# Editing a minibinder against a PUA-like RNA-binding domain

This site mixes two kinds of chemistry. Valines, leucines, isoleucines and tyrosines offer surface that a partner could bury, but among them lie acidic groups, amides and a lysine, which are costly to pull out of water. A binder has to cover nonpolar surface without stranding polar groups.

The target is the rRNA small subunit methyltransferase F RNA-binding PUA-like domain-containing protein, or possibly one domain of it. All structures and binding outcomes here are computational predictions, not measured results.

Target sequence: MRAFILKYLRDRFSIQKKIFSNYSFIIKGEKIWIVYKDVLEKNLDGLNIESVGLLFGRYFKRQERFKPTTNALQIFGRYATKNIVELNEKEKDMYIKGYDLEKKLNLEEGYVIIKFKNDILGCGLYRNGKIKNQIPKARKIF

Starting minibinder, 82 residues: DKEIEERYEVVLKIFKILSEAFEKGEDDVDKLIELAKEKIEESKSLRRAIKTLEKMKKKGFTAQEVIQALDMRKLSLRARLN

This is the structural model for those sequences.
């Protein structure tokens, strides 16, 4: 699983695998957690995984698809140099309200990092000249 | 929400206090936990965080490992606020 995740991040976002040298991934069902390597070597019985790690993404076995979380992109997306979508202020305001964006881009279909100025807003899904909003509903503004 | 924000603020304070003390040479997990208790106002969120720190101590976490776990917890809570 580690090699697959790192290959995906390099191929899709140009995030180098050396960025993850101090981290390990834990797979629990479809959920993929990232933790510091040193912490993983400890006995974690009785500790909640959220106490020591971060939900990094989900792997959908049937579709053979990895989806990074918004949180993962907000933390590690600063190392990305590929498939980043820069929004203007009007697009940003629409996107944080939960709207999809009509935006034709010269990019391969798939997940993209949504950015406004220095802020990573989260994940989008680019397909057919549209960016589908992937920001969790709990964070959307009316 | 308000509960997540309160947990984040407490975890952030603990992280900062412990990191500063560790950089100054304090690597005793017991002393680090007591320092957090002294410097942070008592609350339900503080008691929850301290319980987790004491579990880590019992399991043999070093000060560095406790601080690494707090770093991830802090990031996880901050992400839920955004």

Each design is made from the current lead and compared with it. The first lead is the starting sequence, which the model cannot place reliably on the target.

## S76→A

The binder's S76 lies in helix 4 and has no assignable contacts, since the pose is uncertain. With alanine there, the modelled interface is essentially unchanged. The pose stays unresolved, and the edit is not kept.

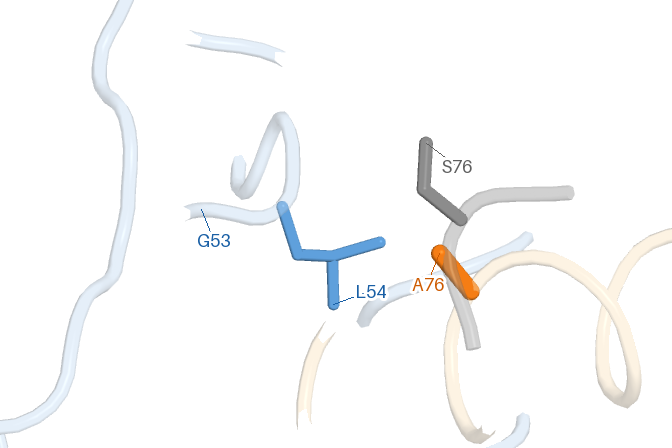
S76→A near target G53 and L54, with the old side chain in gray, the new one in orange and target residues in blue. Dashes in these pictures mark polar contacts in a single prediction; the text counts only contacts that most of the models share.

## E65→D

This edit shortens the binder's E65, also in helix 4 and without known partners, while keeping its charge. The modelled interface deteriorates. Neither version has a dependable pose, so contacts cannot explain the difference. Glutamate stays.

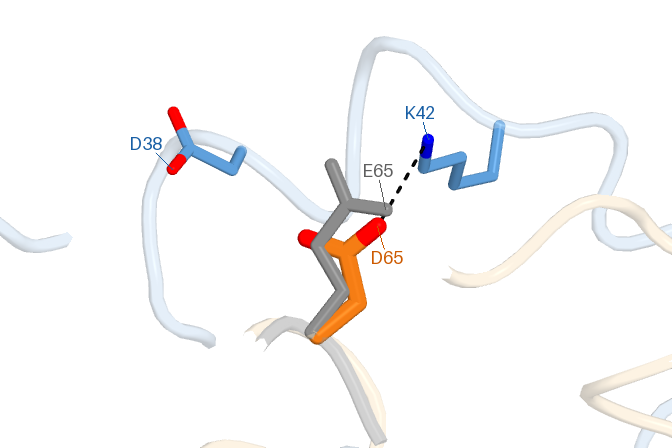
E65→D with target D38 and K42.

## M56→F

In helix 3, the binder's M56, likewise without defined contacts, becomes phenylalanine. The modelled interface improves, and this design becomes the current lead. A credible pose now appears, with F56 against target L47, S51 and V52. A rigid aromatic ring probably covers this largely nonpolar patch better than flexible methionine does.

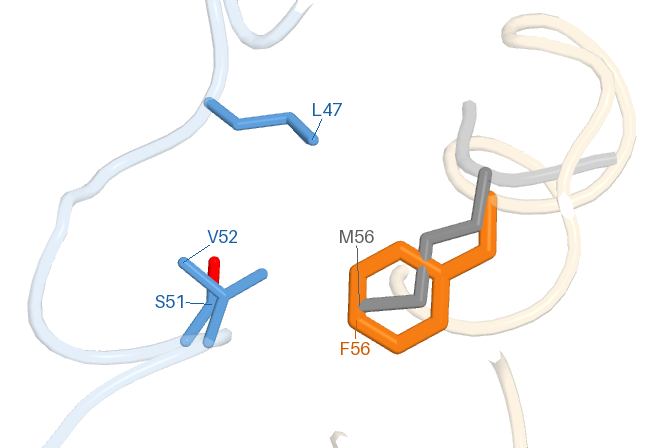
M56→F with target L47, S51 and V52.

## E65→A and L75→T

Both edits fall in the binder's helix 4, where E65 lies against target K42 in a salt bridge and L75 touches target I75. Together they make the modelled interface deteriorate, and both are dropped. The pose becomes uncertain again. Alanine gives up reach and polarity, while threonine offers less hydrophobic surface than leucine; either loss could be responsible.

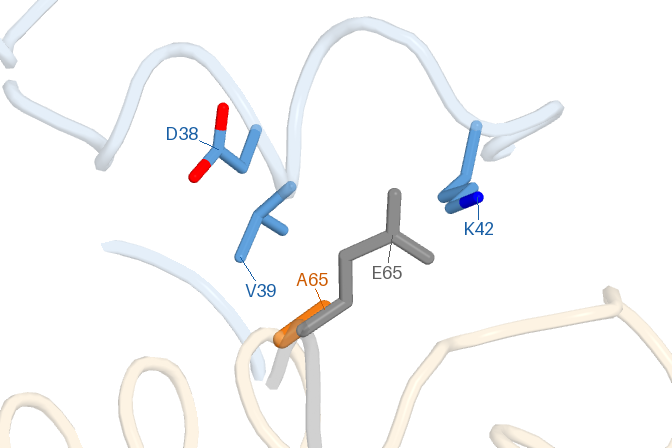
E65→A with target D38, V39 and K42.

## Q64→K

The binder's Q64, in helix 4, only grazes target D38. Lysine in its place improves the modelled interface and is carried forward. K64 forms a salt bridge with that aspartate, so the likely gain comes from turning a marginal contact into a pairing of opposite charges.

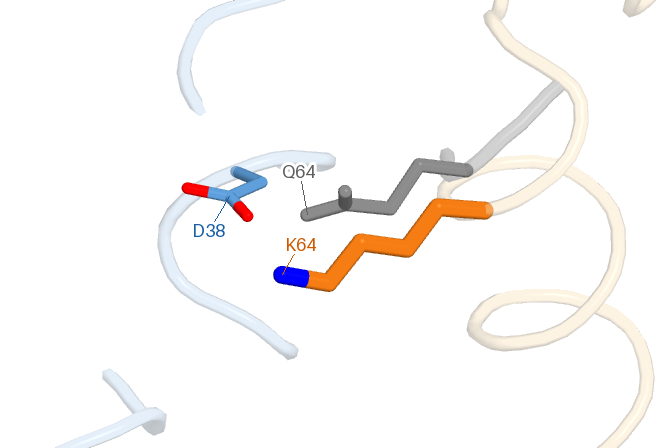
Q64→K with target D38.

## F61→H

From the loop between helices 3 and 4, the binder's F61 rests against target V39, K42, L44 and L47. When it becomes histidine, the modelled interface deteriorates, so phenylalanine remains.

H61 still touches target V39 and K42 and makes a hydrogen bond to N43, but it leaves both leucines. The binder's M72 also loses target V52 and G53. The new hydrogen bond apparently cannot repay the lost hydrophobic packing.

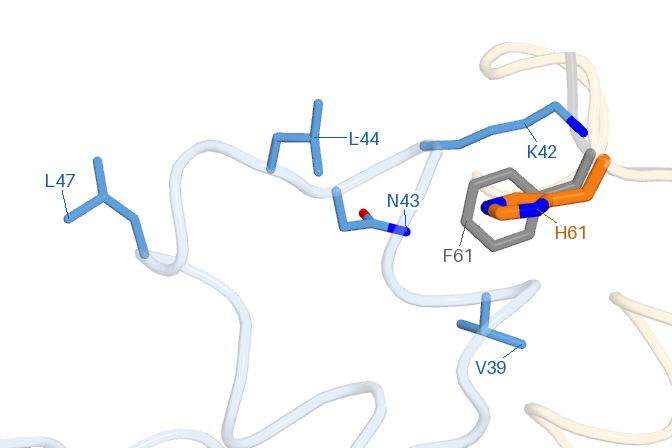
F61→H with target V39, K42, N43, L44 and L47.

## E65→Y

Tyrosine replaces the binder's E65, the salt-bridge partner of target K42. The result is a deterioration of the modelled interface, and the current lead stands.

Y65 contacts target D38, E41 and K42, with a hydrogen bond to E41. Elsewhere in the binder, F56 gains target S51, F61 gains target V52 and Q68 hydrogen-bonds to target D38, while K55 loses target L47. These gains make the outcome hard to read from contacts, although the bulky ring may sit less comfortably than a slender polar chain.

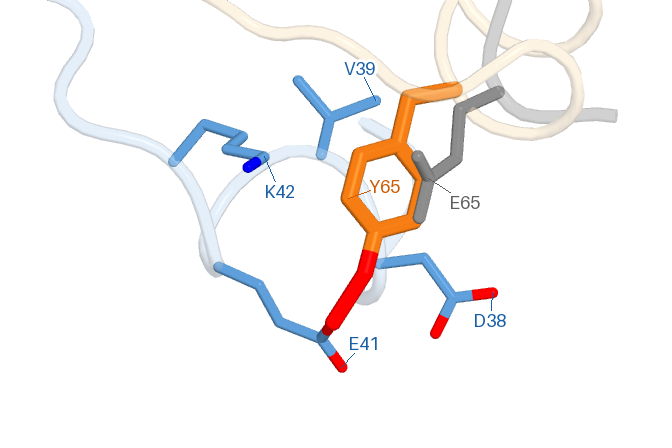
E65→Y with target D38, V39, E41 and K42.

## D1→N and R73→Q

The binder's D1, at the N-terminus, has no lasting contact with the target, and its R73, in helix 4, just brushes target E50 and S51. With both replaced, the modelled interface improves, and the pair enters the current lead.

N1 remains unengaged. Q73 settles against target S51 and hydrogen-bonds to its backbone, while the binder's F56 gains target S51 and its A69 gains target V52. A shorter amide may let the helix sit closer, but neither edit is tested alone, so the credit cannot be divided.

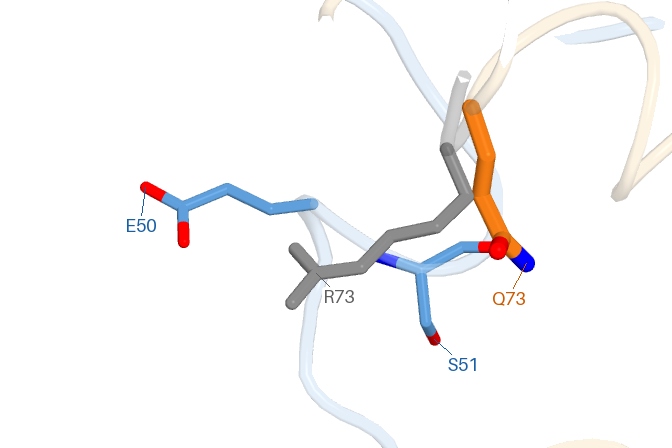
R73→Q with target E50 and S51.

## A79→L

Near the end of helix 4, the binder's A79 touches target N71 and makes a backbone hydrogen bond to target R139. Leucine here causes the modelled interface to deteriorate and is discarded. L79 keeps both interactions and adds target Q74 and I75, so lost contacts are not the explanation. The larger side chain may crowd this end of the helix.

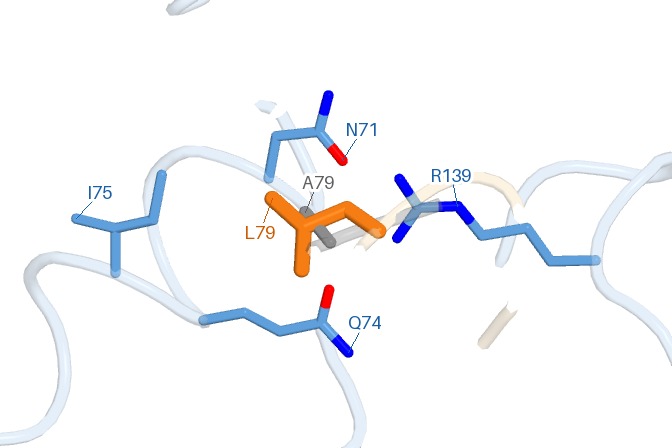
A79→L with target N71, Q74, I75 and R139.

## A69→E

The binder's A69, in helix 4, points its methyl group at target V52. On changing it to glutamate, the modelled interface deteriorates sharply, and alanine is retained. The model can no longer settle on a pose. Most likely, the edit forces a charge against nonpolar surface, where it sheds water without finding a partner.

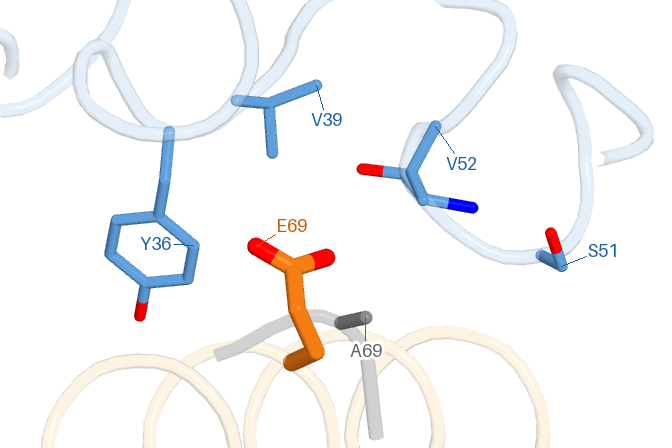
A69→E with target Y36, V39, S51 and V52.

## A79→I

Isoleucine now replaces the binder's A79, with its contact to target N71 and backbone bond to target R139. The modelled interface deteriorates, leaving the current lead in place. I79 touches target N71 and I75, but the bond to R139 is gone. Since leucine keeps that bond and also fares worse, bulk is the more plausible shared cause.

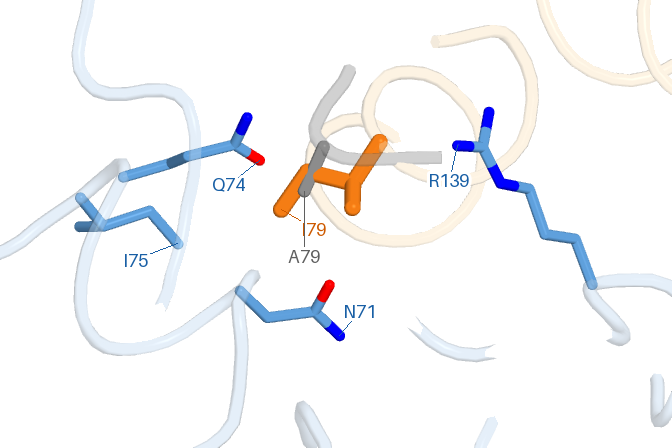
A79→I with target N71, Q74, I75 and R139.

## K55→N

In helix 3, the binder's K55 lies along target L47. The modelled interface deteriorates with asparagine, which is not adopted. N55 hardly reaches the leucine. Lysine carries a hydrocarbon stem beneath its charge, and that stem probably supplies packing that a short amide cannot.

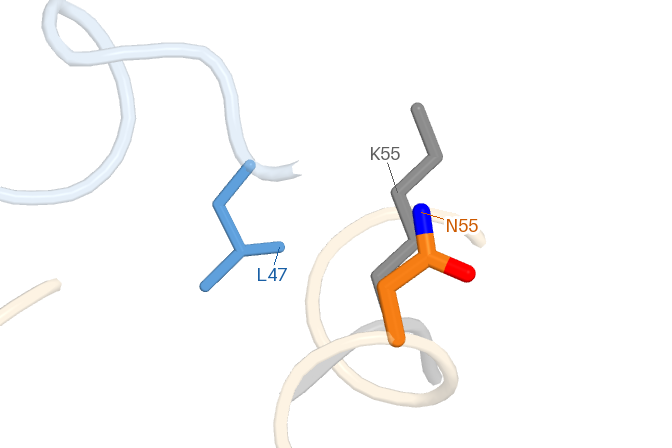
K55→N with target L47.

## A69→V

This edit enlarges the binder's A69, next to target V52, while keeping it nonpolar. The modelled interface holds about level, and the current lead keeps alanine.

V69 touches both V39 and V52 of the target. However, the binder's F56 loses target S51, its E65 loses target V39 and its M72 loses target Y23. The position seems to tolerate modest nonpolar growth, with local gains offset nearby.

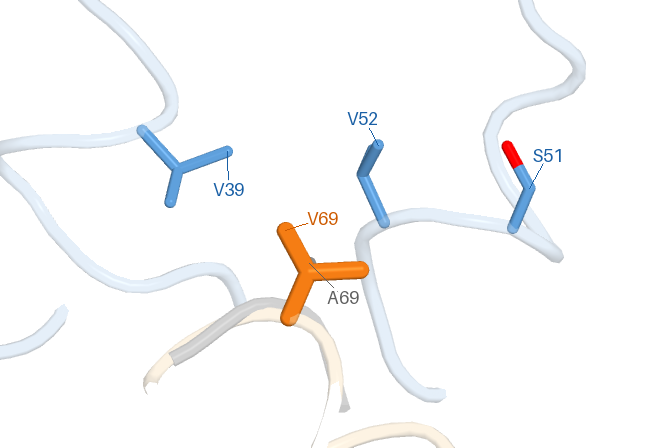
A69→V with target V39, S51 and V52.

## K64→Q and Q73→R

Two helix 4 positions return to their starting residues. In the current lead, K64 forms a salt bridge with target D38, and Q73 touches target S51 and bonds to its backbone. The modelled interface deteriorates greatly, so K64 and Q73 stay.

Q64 makes a hydrogen bond to target D38 in place of the salt bridge, and R73 only skims target S51. The binder's E65 loses target V39, and its A69 loses target V52. The helix appears to loosen, though each edit's share is unknown.

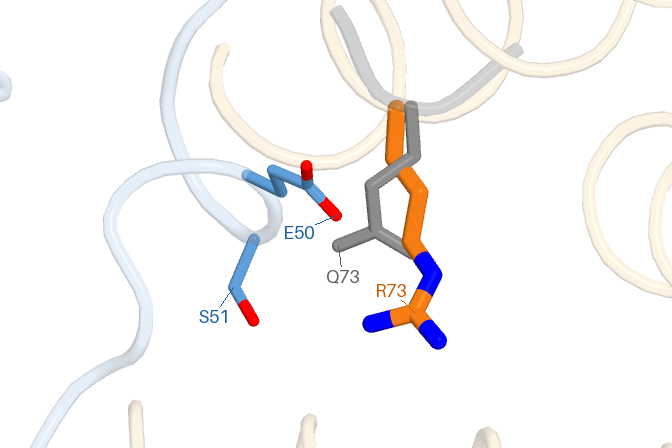
Q73→R with target E50 and S51.

## E65→Q

The binder's E65 now contacts target D38, V39 and K42, with a salt bridge to the lysine. Swapping its acid for an amide improves the modelled interface, giving a new current lead.

Q65 touches the same residues and trades the salt bridge for a hydrogen bond to the backbone of target D38. The binder's Q68 also gains a hydrogen bond to D38. Glutamine can donate hydrogen bonds and removes a negative charge beside an acidic patch. Shape probably matters too: it preserves glutamate's reach, unlike aspartate or alanine, without tyrosine's bulk.

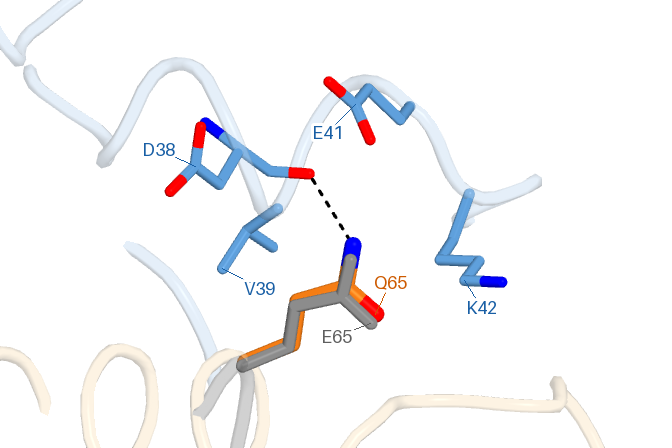
E65→Q with target D38, V39, E41 and K42.

## D71→Q

In helix 4, the binder's D71 leans against target Y36 and hydrogen-bonds to it. Glutamine makes no appreciable difference to the modelled interface and is not carried forward. Q71 keeps the hydrogen bond but not the packing, suggesting that either polar group can serve the tyrosine.

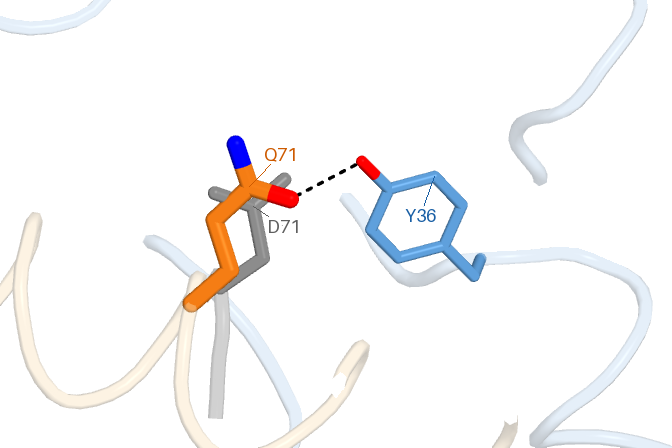
D71→Q with target Y36.

## R80→F

The binder's R80, at the far end of helix 4, makes no persistent target contact. With phenylalanine, the modelled interface stays much the same, and the current lead is unchanged. F80 finds no steady partner either, which probably explains why so large a chemical change matters so little.

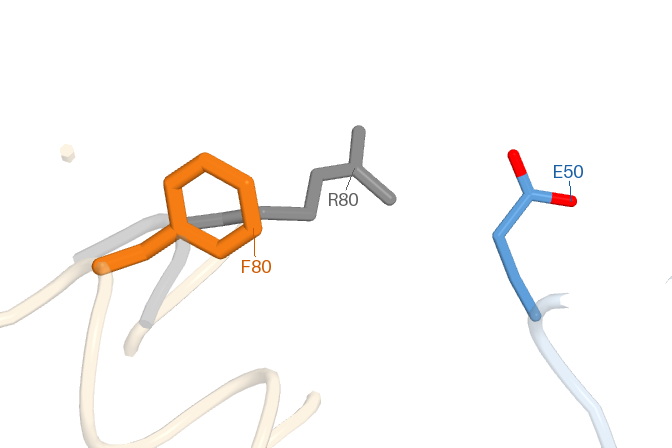
R80→F with target E50.

## What the target wants from a binder

The best design carries D1→N, M56→F, Q64→K, E65→Q and R73→Q. Its modelled interface improves greatly on the start and is predicted with confidence.

Final sequence: NKEIEERYEVVLKIFKILSEAFEKGEDDVDKLIELAKEKIEESKSLRRAIKTLEKFKKKGFTAKQVIQALDMQKLSLRARLN

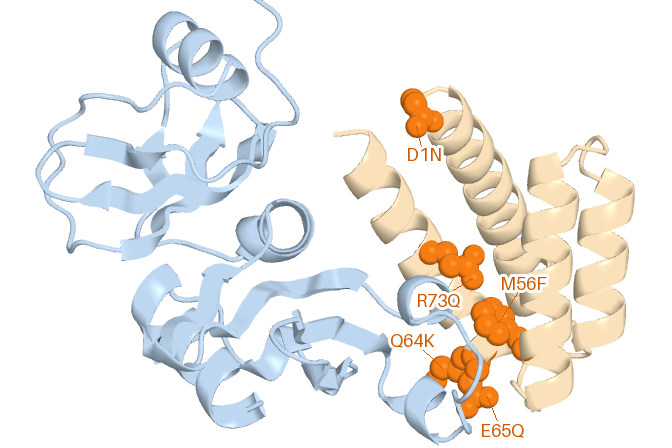
The final complex, with the target in pale blue, the binder in pale orange and side chains that differ from the start as orange spheres.

The predictions favor a hydrophobic center. Phenylalanines at binder positions 56 and 61 cover the target patch formed by V39, L44, L47 and V52, helped by the long stem of binder K55 and a small nonpolar residue at 69. Binder M72 extends the packing to target Y23, Y36 and G53, and binder L75 meets target I75, although neither is tested alone.

Around this center, the predictions favor well-placed polar groups: lysine at binder position 64 for target D38, glutamine at 65 for that residue's backbone, and aspartate or glutamine at 71 for target Y36. Glutamine at 73 bonds to the backbone of target S51, though its support comes only from paired edits. Untested binder residues complete the rim, with Q68 bonding to target D38, K59 to the backbone of target D45, and the G60 backbone to target K42.

The predictions disfavor glutamate at binder position 69, histidine at 61, a short amide at 55, a shortened or bulky side chain at 65, and large aliphatic residues at 79. Extra contacts alone do not ensure a better modelled interface; each side chain has to suit the size and polarity of the surface it meets.